# Binding an acidic face of SAG1509

How do you cover hydrophobic side chains when they are surrounded by carboxylates? Acidic groups are costly to pull away from water unless they find new partners. That is the problem posed by this site on SAG1509, a UPF0346 protein from Streptococcus agalactiae serotype V.

Here is the target: MRKSFYSWLMTQRNPKSNEPVAILADYAFDETTFPKHSSDFETVSRYLEDEASFSFNLTDFDDIWEDYLNH

And here is our starting minibinder, 92 residues long: MRDEVERLLKASEKAWRELRREFFRLKQGSPNLDPADAARARTTLKAAESYLEEARGLLDTDPRGSFRALQEFGRHHQILRQEVAIAARRAQ

Predicted complex (target, then binder):
């Protein structure tokens, strides 16, 4: 069974890093509405698209998702 | 002027997001996808995103500049649409 994107993303947390994956991980850690149980790209992508208060490059998210898929 | 540019920006973001998801589905569903085709589309996708970001950043202070950025977005978005279509045909 593939672990959820959130579960994988939490392994990428690094408070000293400015890399996009670390920034996304910190955001997701603090956000109670983040979809923590999904392994579905469309579900997580739609969440980020709709979240007006978080400015994040979706092409960076796409690259992060491809890293997730390689685990 | 500003409100008209904002409407175009929102429509442009929607169109870009839809094509971005189509490209993702192509990558997921096409084992024969040529890596060079995928890389080309990825580059164009990022360039188009940058113009949307520029347009969003200028909207309130320079609506004409925002509109010019959306014109550049439109050119890149058309190229991206062609690149995704070509990649999909070649991956069949």
């Amino acid at each position: 069974m593939r672990k959820s994107f959130y579960s994988w993303l939490m392994t990428q947390r690094n408070p000293k890093s400015n890399e996009p994956v670390a920034i996304l991980a910190d955001y997701a850690f603090d956000e109670t509405t983040f979809p923590k149980h999904s392994s579905d790209f469309e579900t997580v992508s739609r969440y980020l698209e709709d979240e007006a208060s978080f400015s994040f490059n979706l092409t960076d998210f796409d690259d992060i998702w491809e890293d997730y898929l390689n685990h | 002027m500003r409100d008209e540019v904002e409407r175009l920006l929102k429509a442009s973001e929607k169109a870009w997001r839809e094509l971005r998801r189509e490209f993702f589905r192509l990558k997921q569903g096409s084992p024969n996808l040529d890596p060079a085709d995928a890389a080309r589309a990825r580059t164009t996708l990022k360039a188009a995103e940058s113009y949307l970001e520029e347009a969003r950043g200028l909207l309130d202070t320079d609506p004409r500049g925002s509109f010019r950025a959306l014109q550049e977005f439109g050119r890149h978005h058309q190229i991206l649409r062609q690149e995704v279509a070509i990649a999909a045909r070649r991956a069949q």

The binder presents two helices. Helix 1 lies across the target's Phe41, Leu58, Trp65 and neighbouring acids, while helix 2 meets the target around Asn57 and Thr59.

Every structure and outcome here is computed, not measured. We compare each mutant of the binder with the baseline, the best design so far, and carry substitutions forward only when they improve on it.

## The polar rim

We begin with Lys27→Tyr and Glu53→Ser, and predicted binding is far worse than the baseline's. The original residues make a salt bridge to target Glu66 and a hydrogen bond to target Asn57. Losing those may matter, but the mutant cannot be placed reliably, so its contacts are unknown.

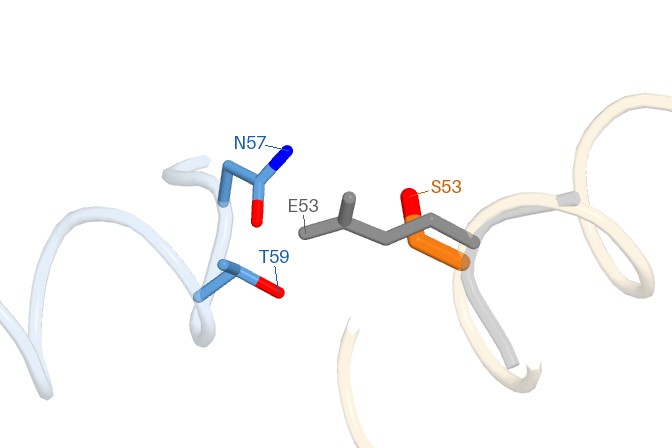
Glu53→Ser near target Asn57 and Thr59, with the old binder laid onto the new pose (old side chain gray, new orange, target residues blue). Each close-up shows one of several predicted models, with close polar atoms joined by dashes; only those that persist from model to model count as bonds in the text.

The Gln28→Val mutant is expected to be less able to bind. Glutamine only grazes target Leu69, whereas valine settles against it. That looks like a gain, so the local contacts don't explain the result.

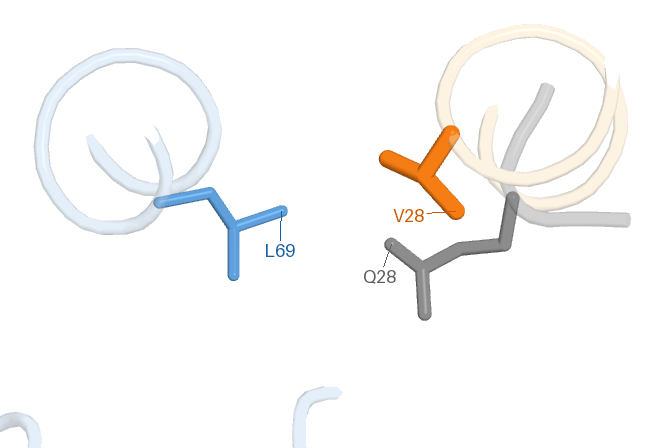
Gln28→Val beside target Leu69.

Introducing Arg17→Tyr with Glu49→Ser is predicted to lower binding sharply. Tyrosine keeps contact with the target's own Glu49 and adds its Leu58. On helix 2, however, glutamate hydrogen-bonds to the backbone of target Leu58 and Thr59, while the shorter serine keeps only a bond to the threonine side chain. That lost reach is a plausible cause, though the substitutions are not separated here.

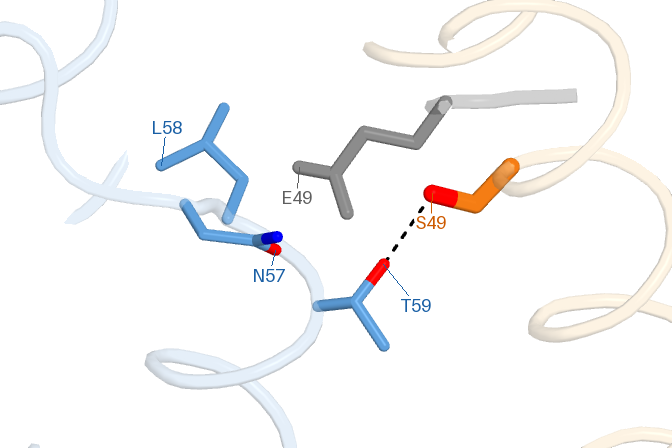
Binder Glu49→Ser with target Asn57, Leu58 and Thr59.

For Arg25→Tyr, the computed consequence is a large gain in binding. A salt bridge to target Glu42 becomes a hydrogen bond, and binder Arg21 picks up a bond to target Ser45. Perhaps the stiffer ring covers this edge better while still giving the acid a partner. This mutant becomes our baseline.

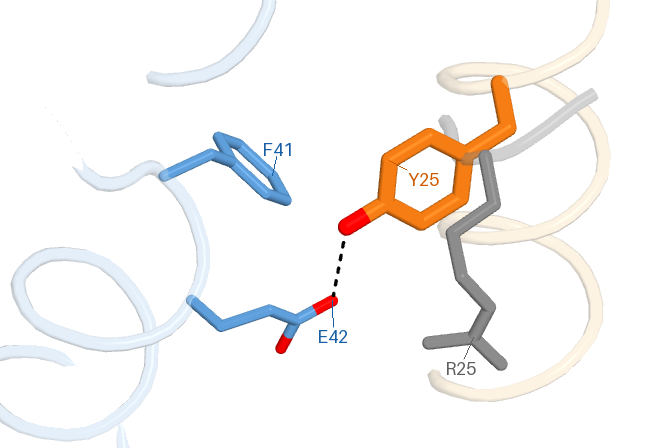
Arg25→Tyr beside target Phe41 and Glu42.

## The middle of helix 1

With Trp16→Phe and Lys27→Arg, we get a weaker predicted binder. Tryptophan rests on target Leu58, which the smaller phenylalanine hardly reaches. Arginine keeps the bridge to target Glu66 and adds others to its Asp62 and Asp63. Extra salt bridges apparently do not guarantee an improvement.

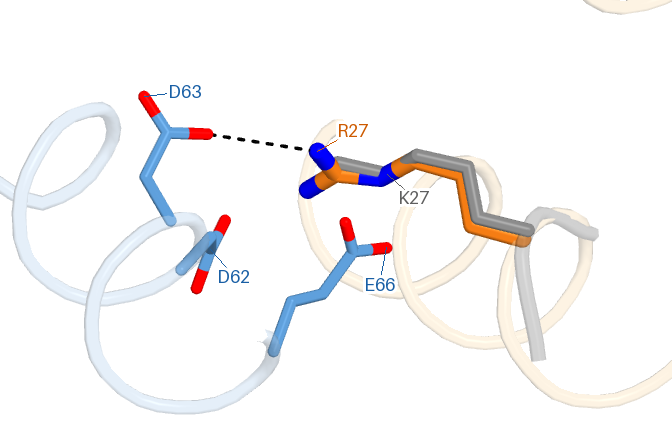
Lys27→Arg among target Asp62, Asp63 and Glu66.

The form carrying Arg17→Tyr and Phe24→Trp is modelled to grip about as tightly as the baseline. Tyrosine gives up a salt bridge to target Glu49 and gains contact with its Leu58. Tryptophan retains target Phe41, Asp62 and Trp65 and extends to Glu66 and Leu69. There seems to be room for a larger ring, but we keep the baseline.

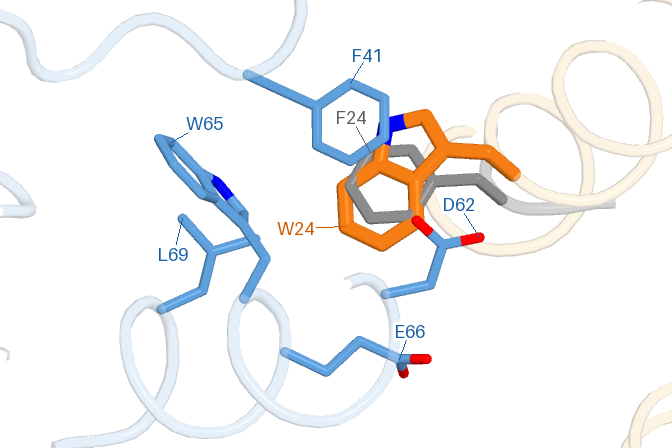
Phe24→Trp with target Phe41, Asp62, Trp65, Glu66 and Leu69.

After Arg17→Lys and Arg20→His, predicted binding is far worse. In the baseline, both arginines pair with target Glu49, and Arg20 also bridges to target Asp62, bonds to Ser45 and lies against Leu58. Histidine, shorter and mostly neutral, probably cannot span those partners, although the mutant's placement is too uncertain to tell.

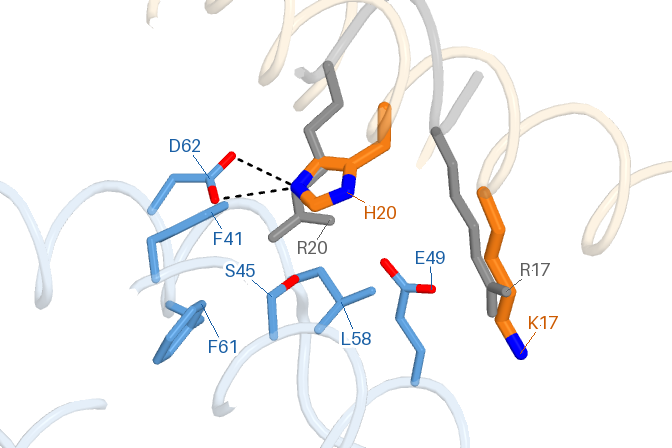
Arg20→His and Arg17→Lys with target Phe41, Ser45, Glu49, Leu58, Phe61 and Asp62.

## The target's loop and the neighbouring acids

Arg17→Asn with Arg56→His is expected to leave the binder slightly better able to bind. Asparagine still touches target Glu49, without the salt bridge. Histidine meets Phe54 in the target's loop, whereas Arg56 has no stable partner, and binder Glu13 now engages that loop too. We cannot divide the credit, and both substitutions go forward.

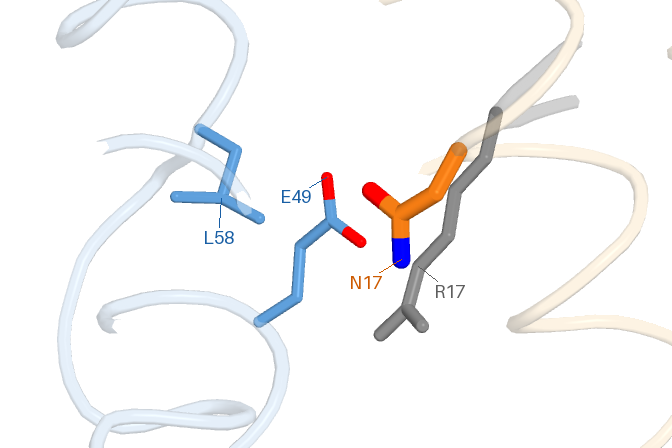
Arg17→Asn near target Glu49 and Leu58.

Introducing Arg20→His with Gln28→Met is predicted to cut binding severely. Methionine sits on target Leu69, just as glutamine now does. Histidine holds on to target Asp62 alone, losing Ser45, Glu49 and Leu58, which points to position 20 as the likelier cause.

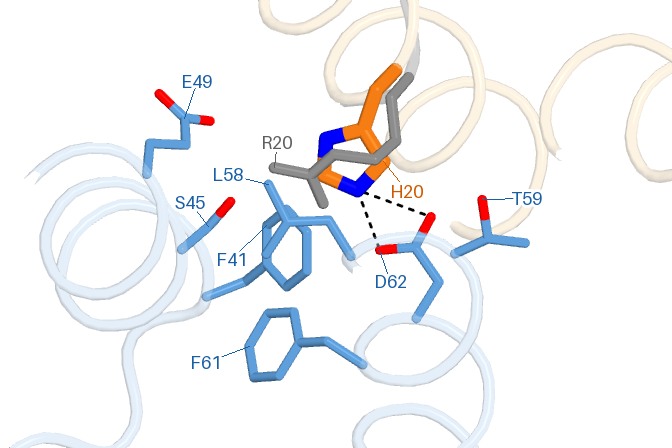
Arg20→His with target Phe41, Ser45, Glu49, Leu58, Thr59, Phe61 and Asp62.

For Arg42→Lys with Glu53→Asn, the computed result is a gain in binding. Lysine preserves the salt bridge to target Asp63 while releasing Thr59. Position 53 trades contact with target Phe54 for a hydrogen bond to Asn57, and binder Leu9 now touches that phenylalanine. Shedding a negative charge near an acidic target may help. This pair joins the baseline.

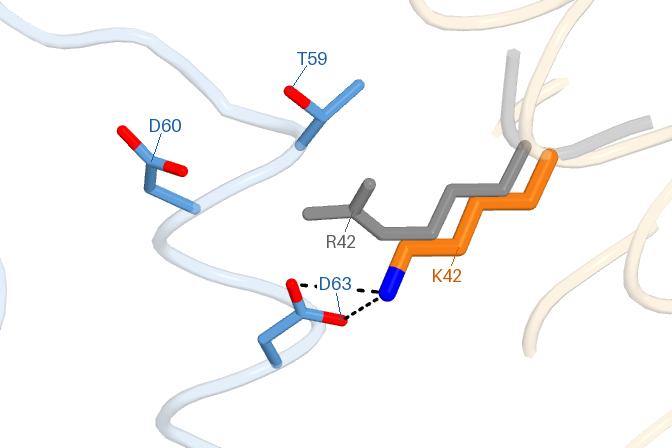
Arg42→Lys beside target Thr59, Asp60 and Asp63.

Next, Leu52→Phe gives a weaker predicted binder. Leucine just brushes target Phe54, and the new ring finds no lasting contact. Binder Leu9 and Glu13 also lose the loop, suggesting that the added bulk disturbs the local fit.

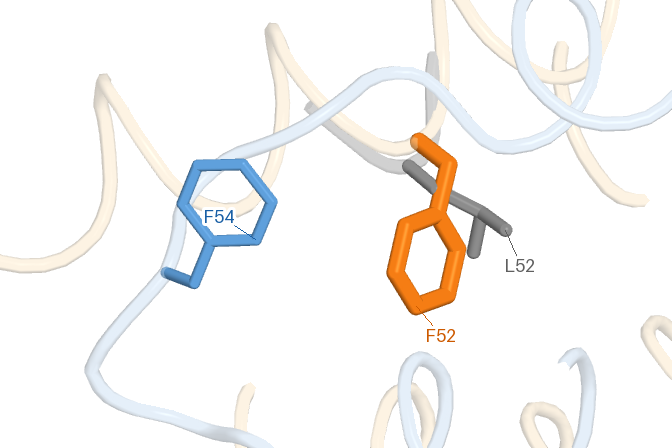
Leu52→Phe near target Phe54.

The form with Asn17→Lys and Arg40→Glu is modelled to grip far less tightly. Position 17 touches target Glu49 either way, and neither residue at 40 has a regular target partner. Binder Leu9, Trp16 and Arg21 each lose some packing, but contacts at the substituted sites leave so large a drop unexplained.

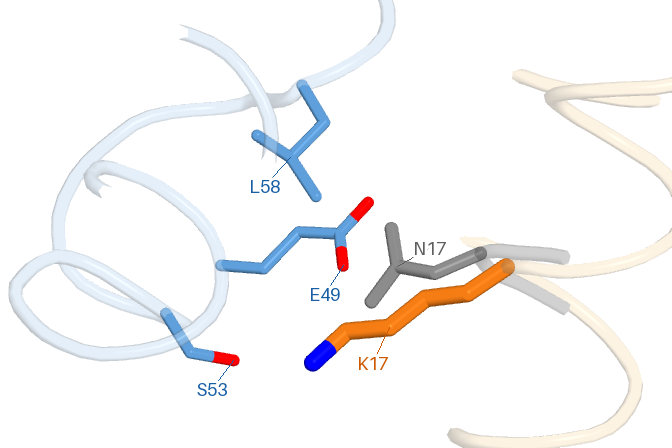
Asn17→Lys with target Glu49, Ser53 and Leu58.

After Glu6→Arg and His56→Arg, predicted binding is on par with the baseline, which stays. Position 6 has no persistent contact in either form. Position 56 lets go of target Phe54, as do binder Leu9 and Glu13, so these loop contacts appear dispensable here.

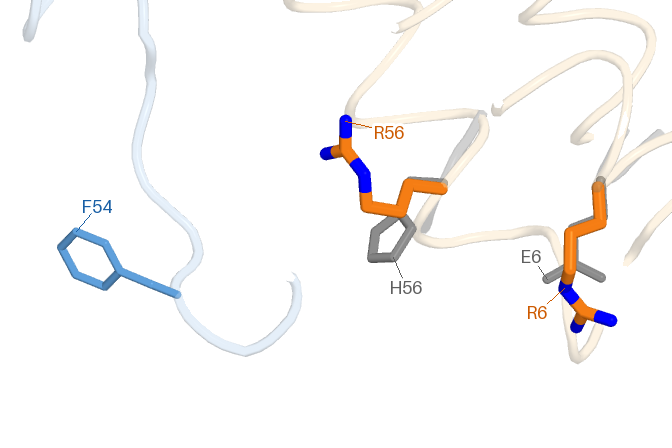
His56→Arg and Glu6→Arg, with target Phe54.

## Between the aromatic patch and the loop

The mutant with Phe24→Asn and His56→Leu is expected to bind less well. Leucine maintains histidine's contact with target Phe54. Asparagine still touches target Phe41 and adds a hydrogen bond to Asp62, but loses Trp65. A small polar group is probably a poor exchange for a ring against this aromatic patch.

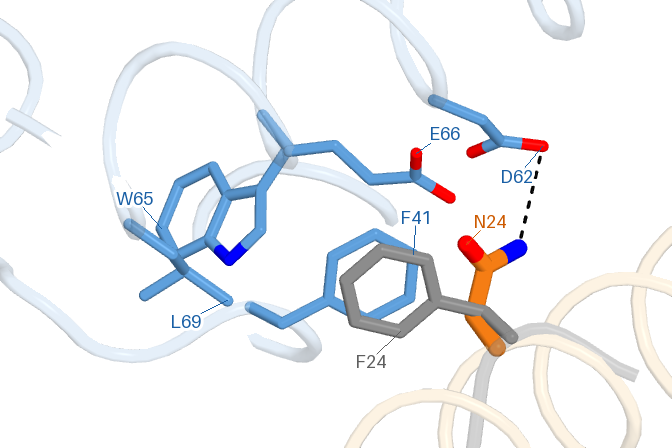
Phe24→Asn with target Phe41, Asp62, Trp65, Glu66 and Leu69.

Introducing His56→Met alone is predicted to leave binding about the same. Methionine does not hold target Phe54, and binder Leu9 and Glu13 again release the loop. Histidine remains in the baseline, but this single substitution suggests it is not essential.

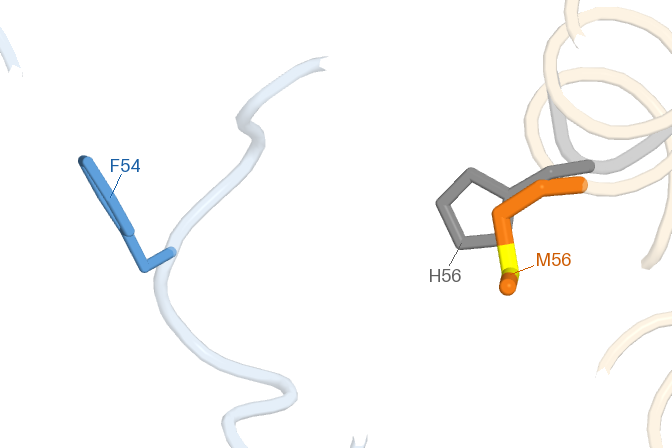
His56→Met near target Phe54.

For Leu9→Phe with Arg20→Tyr, the computed consequence is a large loss of binding. Position 9 comes off target Phe54, a loss we have seen tolerated. Tyrosine lies against target Phe41, Leu58 and Asp62 and bonds to the Leu58 backbone, but cannot replace arginine's salt bridges. Packing seems no substitute for charge here.

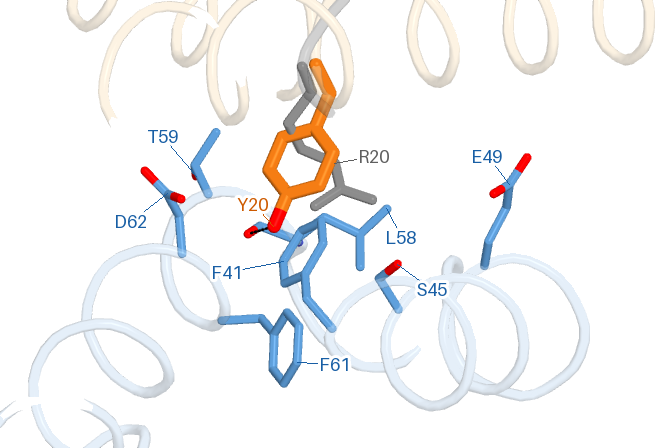
Arg20→Tyr with target Phe41, Ser45, Glu49, Leu58, Thr59, Phe61 and Asp62.

With Arg21→Glu and His56→Phe, we get a far weaker predicted binder. Arg21 pairs with target Glu49 and rests on its Phe41, despite the target's positive Arg46 nearby. Glutamate instead faces like charges on target Glu42 and Glu49. Position 56 loses target Phe54, but methionine does so at little cost, so repulsion is the likelier explanation.

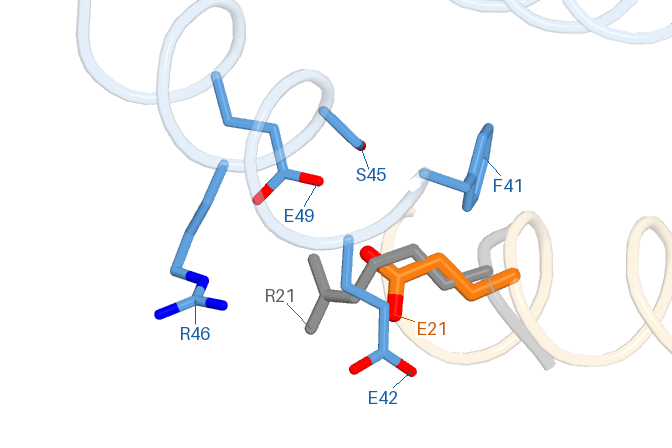
Arg21→Glu among target Phe41, Glu42, Ser45, Arg46 and Glu49.

## The whole interface

The best design of the series carries Arg17→Asn, Arg25→Tyr, Arg42→Lys, Glu53→Asn and Arg56→His. Its interface is modelled with confidence, and its predicted binding is far better than the start's.

Here is its sequence: MRDEVERLLKASEKAWNELRREFFYLKQGSPNLDPADAARAKTTLKAAESYLNEAHGLLDTDPRGSFRALQEFGRHHQILRQEVAIAARRAQ

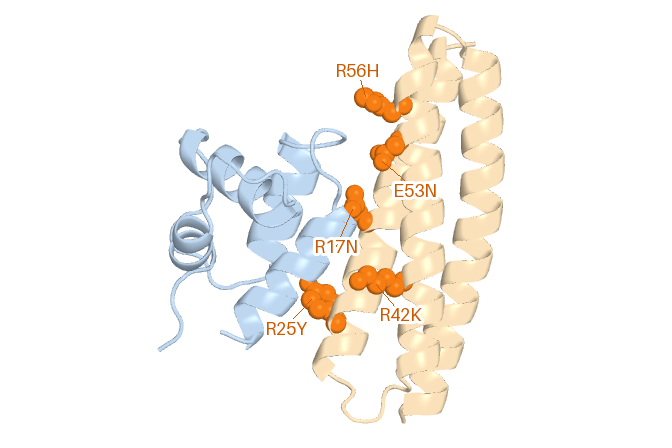
The final complex, with the target pale blue, the binder pale orange and side chains that differ from the start as orange spheres.

So what does this target want? On binder helix 1, the predictions favor arginine at 20, spanning target Glu49 and Asp62, and another arginine at 21. They favor aromatic residues around those charges: tryptophan at 16, phenylalanine or tryptophan at 24, and tyrosine at 25, the only gain traced to a single substitution.

On helix 2, they favor a glutamate at 49 that reaches the target's backbone, along with lysine at 42 and asparagine at 53. Position 56 appears permissive.

Many of these preferences are inferred from paired substitutions. With that caution, the predictions argue against shortening binder residues 16, 24 or 49, placing valine at 28 or phenylalanine at 52, and especially against removing the charge at 20 or reversing it at 21.